The target is a LytTr DNA-binding domain-containing protein from Spirosomataceae bacterium TFI 002.

Target sequence: MKENINITEIMYLEADANYTILHFKSGEKIISGYHLAYHEQQLAEQILLVRPNRKYAVNIDFISECKQDVLRVNQLKIPISRRRKETVRILISKYQVA

Starting antibody, numbered sequentially along each chain: VH: QVQLVESGGGLVQPGRSLRLSCAASGFTFGDYDMHWVRQVPGKGLEWVSGILWFGNTKVYADFVKGRFTIARDNAKNSLFLQMNSLRAEDTALYYCAKVLRVFGGAVHALDVWGQGTTVTVSS VL: AIQMTQSPSSLSASVGDRVTITCRTSQTGGSSLNWYQQKPGKAPKLLIYDTSKLHSGVPSRFSGSGYGTDFTLTISSLQPEDFATYFCQQYYNNRLAFGQGTKVEIK

Predicted complex (target, then binder):
Amino acid sequence: MKENINITEIMYLEADANYTILHFKSGEKIISGYHLAYHEQQLAEQILLVRPNRKYAVNIDFISECKQDVLRVNQLKIPISRRRKETVRILISKYQVA
Amino acid sequence: QVQLVESGGGLVQPGRSLRLSCAASGFTFGDYDMHWVRQVPGKGLEWVSGILWFGNTKVYADFVKGRFTIARDNAKNSLFLQMNSLRAEDTALYYCAKVLRVFGGAVHALDVWGQGTTVTVSS
Amino acid sequence: AIQMTQSPSSLSASVGDRVTITCRTSQTGGSSLNWYQQKPGKAPKLLIYDTSKLHSGVPSRFSGSGYGTDFTLTISSLQPEDFATYFCQQYYNNRLAFGQGTKVEIK
Repeated sequence: MKENINITEIMYLEADANYTILHFKSGEKIISGYHLAYHEQQLAEQILLVRPNRKYAVNIDFISECKQDVLRVNQLKIPISRRRKETVRILISKYQVA
Repeated sequence: QVQLVESGGGLVQPGRSLRLSCAASGFTFGDYDMHWVRQVPGKGLEWVSGILWFGNTKVYADFVKGRFTIARDNAKNSLFLQMNSLRAEDTALYYCAKVLRVFGGAVHALDVWGQGTTVTVSS
Repeated sequence: AIQMTQSPSSLSASVGDRVTITCRTSQTGGSSLNWYQQKPGKAPKLLIYDTSKLHSGVPSRFSGSGYGTDFTLTISSLQPEDFATYFCQQYYNNRLAFGQGTKVEIK
């Protein structure tokens, strides 16, 4: 199942009980039997994932907006937990609008 | 103001090495992915290698097969391509290029290119 | 490896014509299909990024569209300065690939 997966088109990972849902730009979803943290580790050298909370890991390339402790990825609004606010702000501060 | 300037090209014999450099100015170099792209005169563009702004991740076209190594020195605003075991088919104009960075798009377009440096591999 | 095929390889058109160039990719789920213009002796210049977004300073007569494996660059009213070679480019798993180019000649 790893062949033909475009990891750079992963928008975000979503934890669902003992599974992870990989959400792609195309709207395609892949359900994985591994935990979110496993995927974070496997992808760390290829895409930059931002953890706003325990449920989501977001590919920084797909964040369209960050306001008042909420990240937007397309139509999805993802809250940033209090513990993660500073870390998320540091990473996002490196992006600029062209 | 944003500028990339390649250097280090030249005429070399097959089997020899060259090290290309790319000097960057006008932007925060360490915040951007960088790529090498080559072009035989009158022919198309061919991607050679890239280096991500985060981690130590380097990627190469299949034809490189361990012969080239991309590197960056963010303190010196410099990108490098070490080219070993050169072949006649490596003859080309070599560009360095910067990836566009915008919110909301995994675009990975090359918005700034240098003038290129010519590598000629000939007996 | 990503295979990209542009059509046509070359074309001739008159000033004012609508010109359409297509790019087909071998990989579904690829994204960020970009278009470049290159004039003789010059480095490529970014025209369109992310399928349809105009890069800064690019005239509005240029437009891009597509999804999946099929993408199109359109010049709505060809101008003399549009004589150039055009390249599509895709990004897949941190790797780039370019189409072979389309040369546009103005008659």

All structures and outcomes here come from computed predictions of the interface, not from measurements of binding.

The first mutant combines VH F54W, F103I and G104K with VL Y92S. VH Phe54 rests on target Gln46, Ile47 and Leu48, Phe103 rests on Ile63, Ile92 and Tyr95, and Gly104 makes a backbone hydrogen bond with Ile63. VL Tyr92 touches target Asn6 and hydrogen-bonds to the Asn4 backbone. Together the mutations are expected to reduce affinity sharply. No reliable complex emerges, and the blame cannot be divided, so the starting antibody remains the working design.

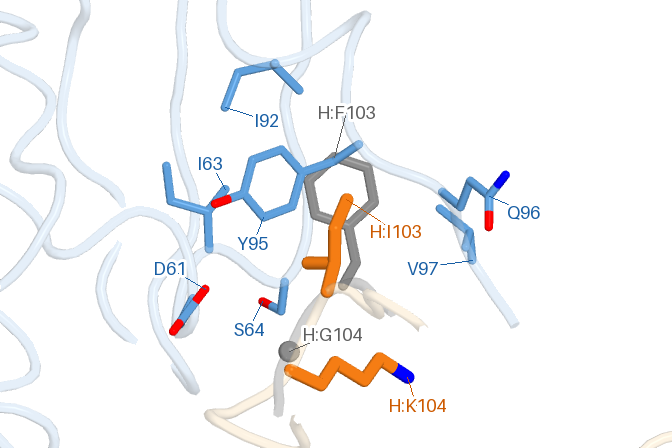
VH F103I and G104K near target Ile63, Ile92 and Tyr95, with old side chains gray, new ones orange and target residues blue. Here and below, any dashes link polar atoms that lie close in one sampled model; only those that persist from model to model count as bonds in the text.

VH N56Y replaces a CDR-H2 asparagine that only grazes target Glu45. Predicted affinity falls steeply, and the binding mode becomes uncertain. So faint a contact does not explain the loss, though the ring may crowd the loop or alter its shape.

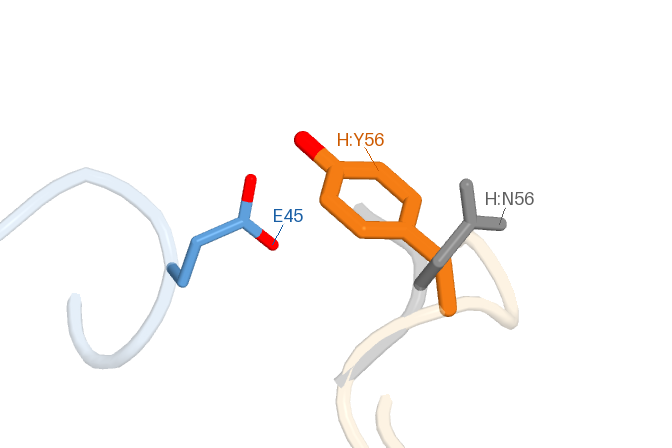
VH N56Y laid onto the earlier design's pose, beside target Glu45.

VL G29H adds a side chain in CDR-L1, where the glycine has no consistent contact. Affinity is expected to stay about the same. The histidine merely brushes target Asn6 and Glu28, probably too peripherally to matter, and it is not kept.

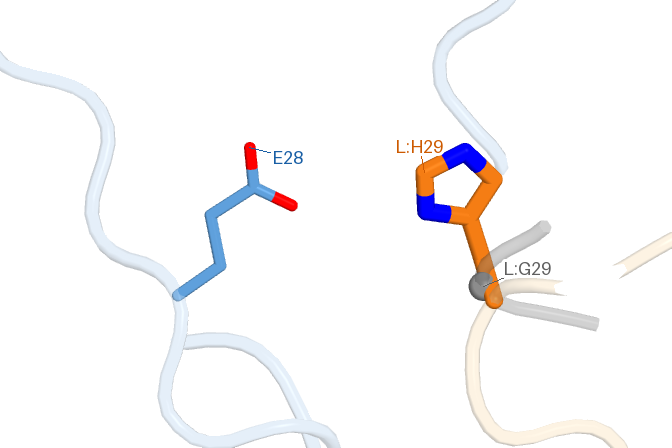
VL G29H with target Glu28.

In CDR-L3, VL N93F replaces an asparagine that hydrogen-bonds to the backbone of target Ile5 and Ile7. It also lies against Asn6 and bonds through its own backbone to Asn6 and Thr8. The mutation is expected to reduce affinity greatly, leaving no trustworthy pose. A phenyl ring cannot supply the amide's hydrogen bonds, which likely help anchor this end of the target.

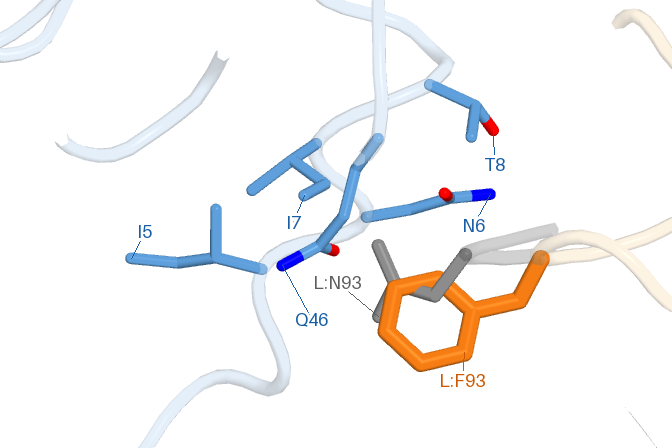
VL N93F beside target Ile5, Asn6, Ile7 and Thr8.

VH F103R exchanges the CDR-H3 ring lying on target Ile63, Ile92 and Tyr95 for a long, charged side chain. This is expected to enhance affinity, and the mutant becomes the working design. Arg103 lies against Ser64, on a target strand. A flexible polar residue may suit that spot, but the contacts do not show why it outweighs the lost hydrophobic packing.

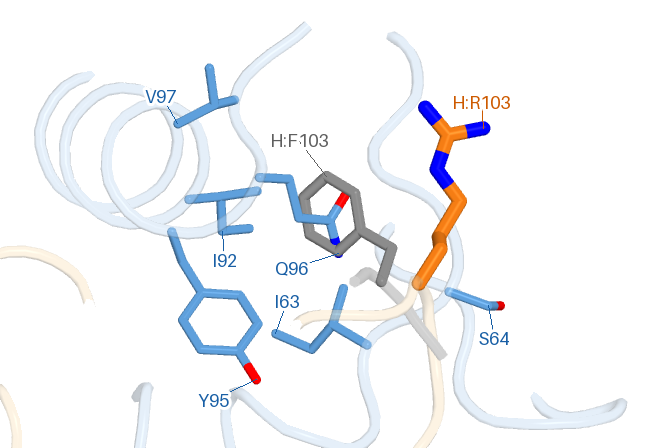
VH F103R among target Ile63, Ser64, Ile92 and Tyr95.

The next mutant carries VH T57I with VL S32D, H55Q and Y92N. VH Thr57 sits against target Glu45 and hydrogen-bonds to its backbone. In VL, Ser32 skims target Glu9 and Lys25, His55 has no regular partner, and Tyr92 rests on Asn6. A large drop in affinity is predicted, and the set is discarded. There is no dependable structure to inspect, but losing the threonine hydroxyl and the tyrosine ring could each contribute.

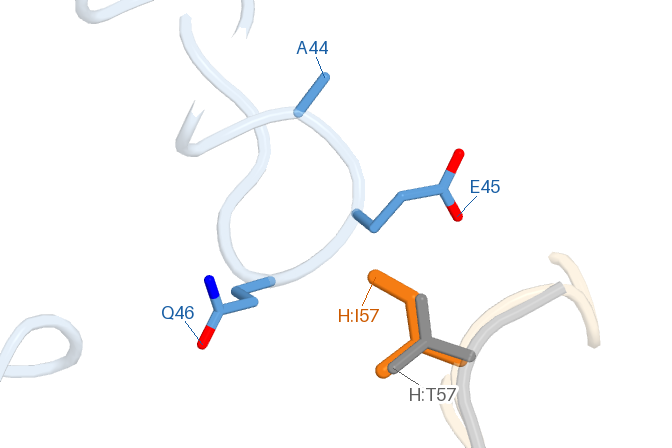
VH T57I laid onto the earlier design's pose, near target Ala44, Glu45 and Gln46.

VH R103F and H108R come together with VL H55Q and Y91N. VH Arg103 contacts target Ser64 and His108 lightly touches Asp61, while VL His55 has no steady contact and Tyr91 leans on target Thr8. The combination is expected to reduce affinity severely, and its placement is unresolved. Restoring Phe103 probably accounts for only part of this, since the starting antibody has that residue too.

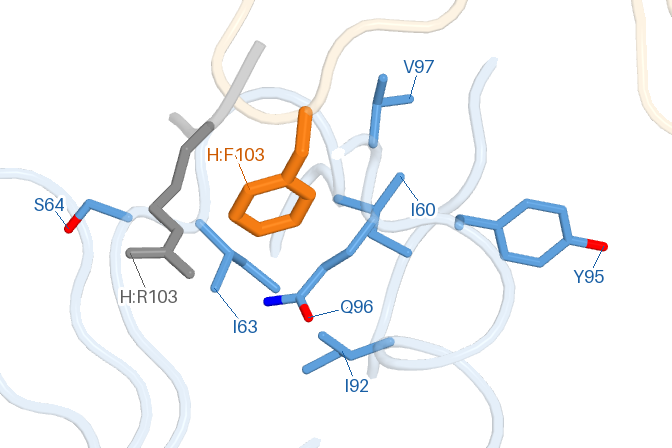
VH R103F near target Ile63, Ser64, Ile92 and Tyr95.

VH G105R alters a CDR-H3 glycine whose backbone hydrogen-bonds to that of target Asp61. Expected affinity is much lower, with no credible docking. Although arginine could in principle pair with the aspartate, such a close backbone approach may leave it no room.

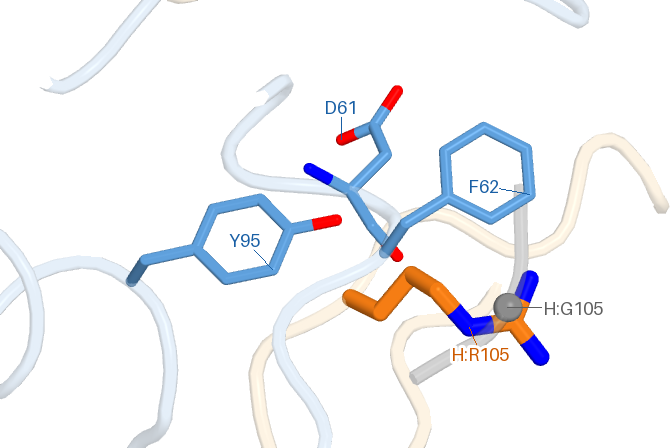
VH G105R laid onto the earlier design's pose, near target Asp61, Phe62 and Tyr95.

VH T57I is now paired with VL G30R, S31R and Y92W. VH Thr57 holds the target Glu45 backbone. In VL, Gly30 has no stable contact, Ser31 grazes target Lys25, and Tyr92 lies on Asn6. These mutations are expected to reduce affinity substantially, and no convincing complex forms. The missing hydroxyl is again a suspect, as is added positive charge near Lys25, but neither is tested alone.

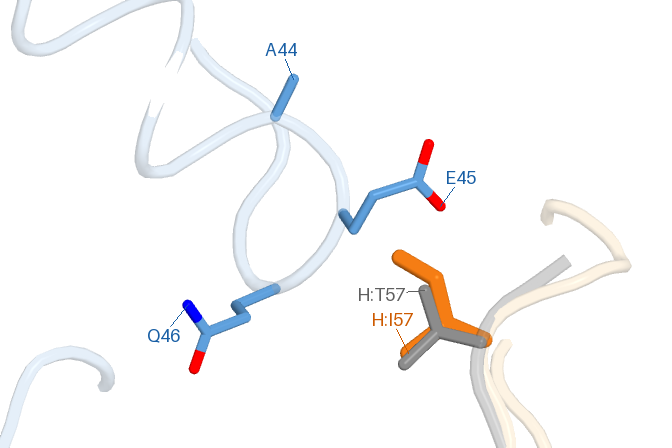
VH T57I in this combination, laid onto the earlier design's pose by target Ala44, Glu45 and Gln46.

Another mutant joins VH W53F and F54S to VL Y92H and N93L. VH Trp53 contacts target Leu48 and Tyr95, and Phe54 covers Gln46 through Leu48. VL Tyr92 and Asn93 both touch target Asn6, with Asn93 making its hydrogen bonds along Ile5 to Thr8. The predicted loss of affinity is large, and the pose is undetermined. Shrinking both VH aromatics while removing the VL amide plausibly weakens two patches at once.

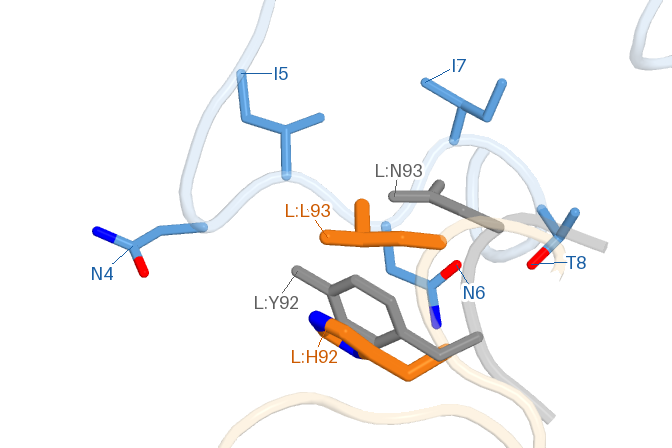
VL N93L and Y92H laid onto the earlier design's pose, along target Asn4 to Thr8.

VH G104V puts a branched side chain on the glycine that makes a backbone hydrogen bond with target Ile63. It is expected to reduce affinity markedly, and the model finds no secure binding mode. Valine branches right beside the backbone, which may hinder the conformation this loop adopts.

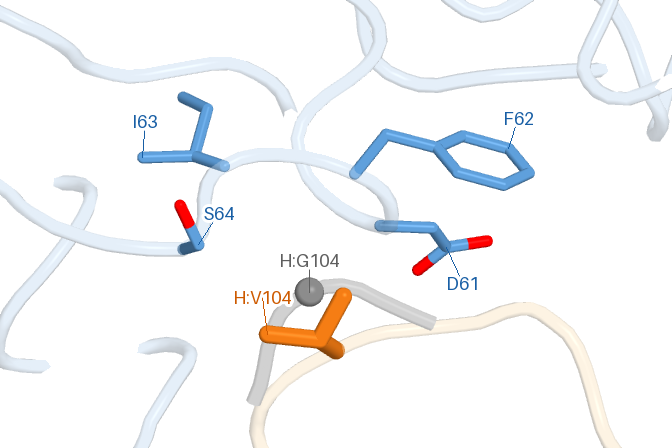
VH G104V beside target Asp61, Phe62, Ile63 and Ser64.

VH G105Y places an aromatic residue at the glycine bonded to the target Asp61 backbone. Affinity is predicted to fall a long way, again without a reliable pose. With arginine and tyrosine faring alike, bulk or the loss of glycine's flexibility seems a likelier cause than charge.

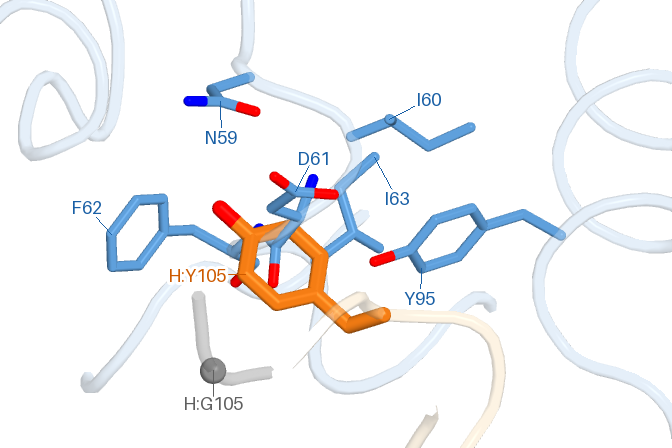
VH G105Y laid onto the earlier design's pose, near target Asp61, Phe62 and Tyr95.

VL Y91E swaps the ring resting on target Thr8 for a carboxylate. The change is expected to enhance affinity and joins VH Arg103 in the working design. Glu91 still packs against Thr8, in a target helix, and now hydrogen-bonds to it. VH His108 also gains contact with Thr8, and Arg103 with Val97. These additions apparently outweigh any repulsion from nearby target Glu9.

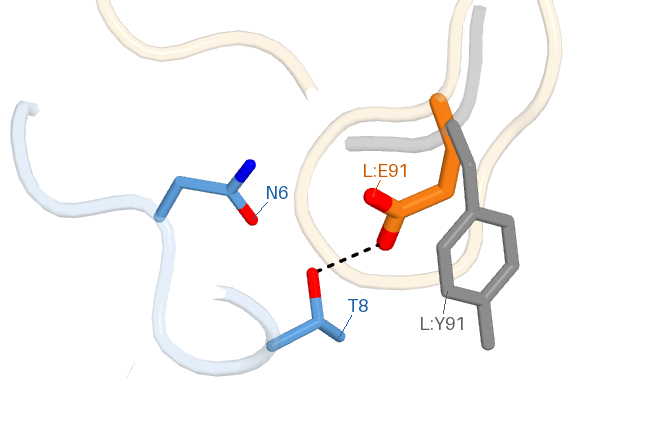
VL Y91E with target Asn6 and Thr8.

VH G55R and G104L are combined with VL Y92F and N94H. VH Gly55 has no steady contact, and Gly104 by now only skims target Asp61 through Ser64. VL Tyr92 lies on target Ile5 and Asn6 and bonds to the Asn4 backbone, while Asn94 bonds to the Gln46 backbone. This mutant is expected to enhance affinity, and all four mutations enter the working design.

VH Arg55 packs against target Glu45, forms a salt bridge with it and hydrogen-bonds to the Ala44 backbone. Leu104 rests on target Phe62 and Ser64. It may fit where valine did not because it branches farther out, or because the surrounding design has changed. VL Phe92 gives up the hydrogen bond but covers target Asn4 through Asn6, and His94 keeps the Gln46 bond while reaching Thr8. Elsewhere in VH, Phe54 gains target Glu45 and Arg101 shifts its packing from Tyr95 to Val97, while Arg103 loses Val97 and Ala106 loses Asp61. No single mutation can be credited.

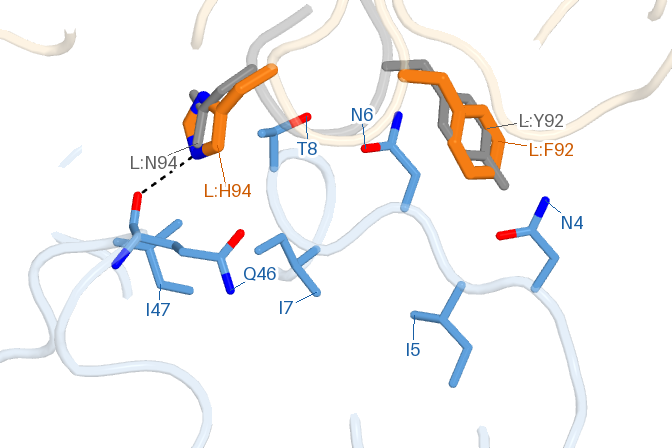
VL Y92F and N94H beside target Asn4 to Thr8 and Gln46.

VH F54E introduces an acid in place of the ring spanning target Glu45 through Leu48. It is expected to reduce affinity and is not adopted. Glu54 retains only the Leu48 contact and forms a salt bridge with target Lys94, and VH Arg101 returns to Tyr95. However, VH Arg55 loses its salt bridge to target Glu45, and Leu104 leaves Phe62. One new ion pair seems a poor trade for broad packing and an existing pair.

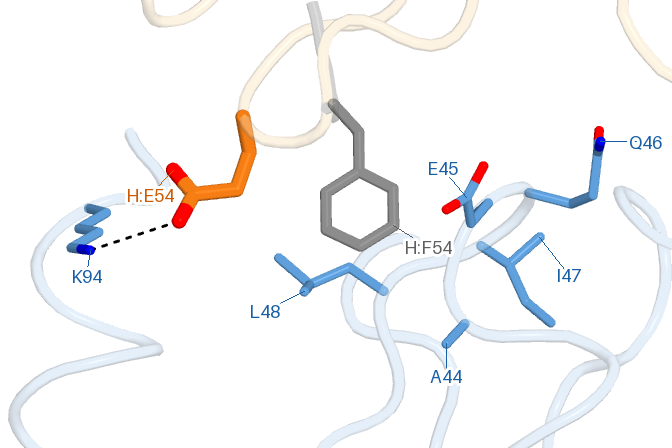
VH F54E among target Glu45, Gln46, Ile47, Leu48 and Lys94.

The best design overall carries VH G55R, F103R and G104L with VL Y91E, Y92F and N94H. Its interface is confidently modelled, and it is expected to bind much more tightly than the starting antibody.

Final sequences: VH: QVQLVESGGGLVQPGRSLRLSCAASGFTFGDYDMHWVRQVPGKGLEWVSGILWFRNTKVYADFVKGRFTIARDNAKNSLFLQMNSLRAEDTALYYCAKVLRVRLGAVHALDVWGQGTTVTVSS VL: AIQMTQSPSSLSASVGDRVTITCRTSQTGGSSLNWYQQKPGKAPKLLIYDTSKLHSGVPSRFSGSGYGTDFTLTISSLQPEDFATYFCQQEFNHRLAFGQGTKVEIK

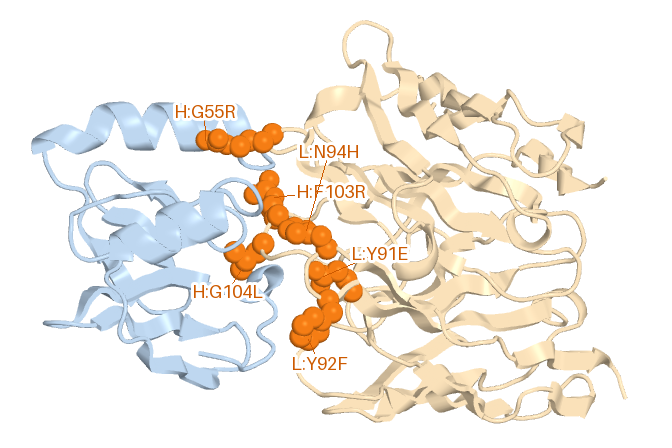
The whole final complex, with the target pale blue, the antibody pale orange and side chains that differ from the start as orange spheres.

For this target, the predictions favor a binder that holds three patches. Along target Asn4 to Thr8, they favor the hydrogen-bonding amide of VL Asn93 and an acceptor such as Glu91 for Thr8. The best design flanks Asn93 with Phe92 and His94, and keeps VL Asp50 paired with target Lys25. Along target Ala44 to Leu48, they favor the broad ring of VH Phe54, accompanied by a positive Arg55 and the Thr57 hydroxyl at Glu45. Along target Asp61 to Ser64, they favor VH Gly105 for the close backbone bond and accommodate leucine at 104. Arginine is preferred to phenylalanine at VH 103, although it keeps no clear contact in the final model, and VH Trp53 and Arg101 engage nearby target Tyr95.

The predictions argue against bulky residues at VH 105, valine at VH 104, tyrosine at VH 56, an acid at VH 54 and a hydrophobic replacement for VL Asn93. Preferences seen only in combined mutants, including those at VH 55 and 57 and VL 92 and 94, are less certain.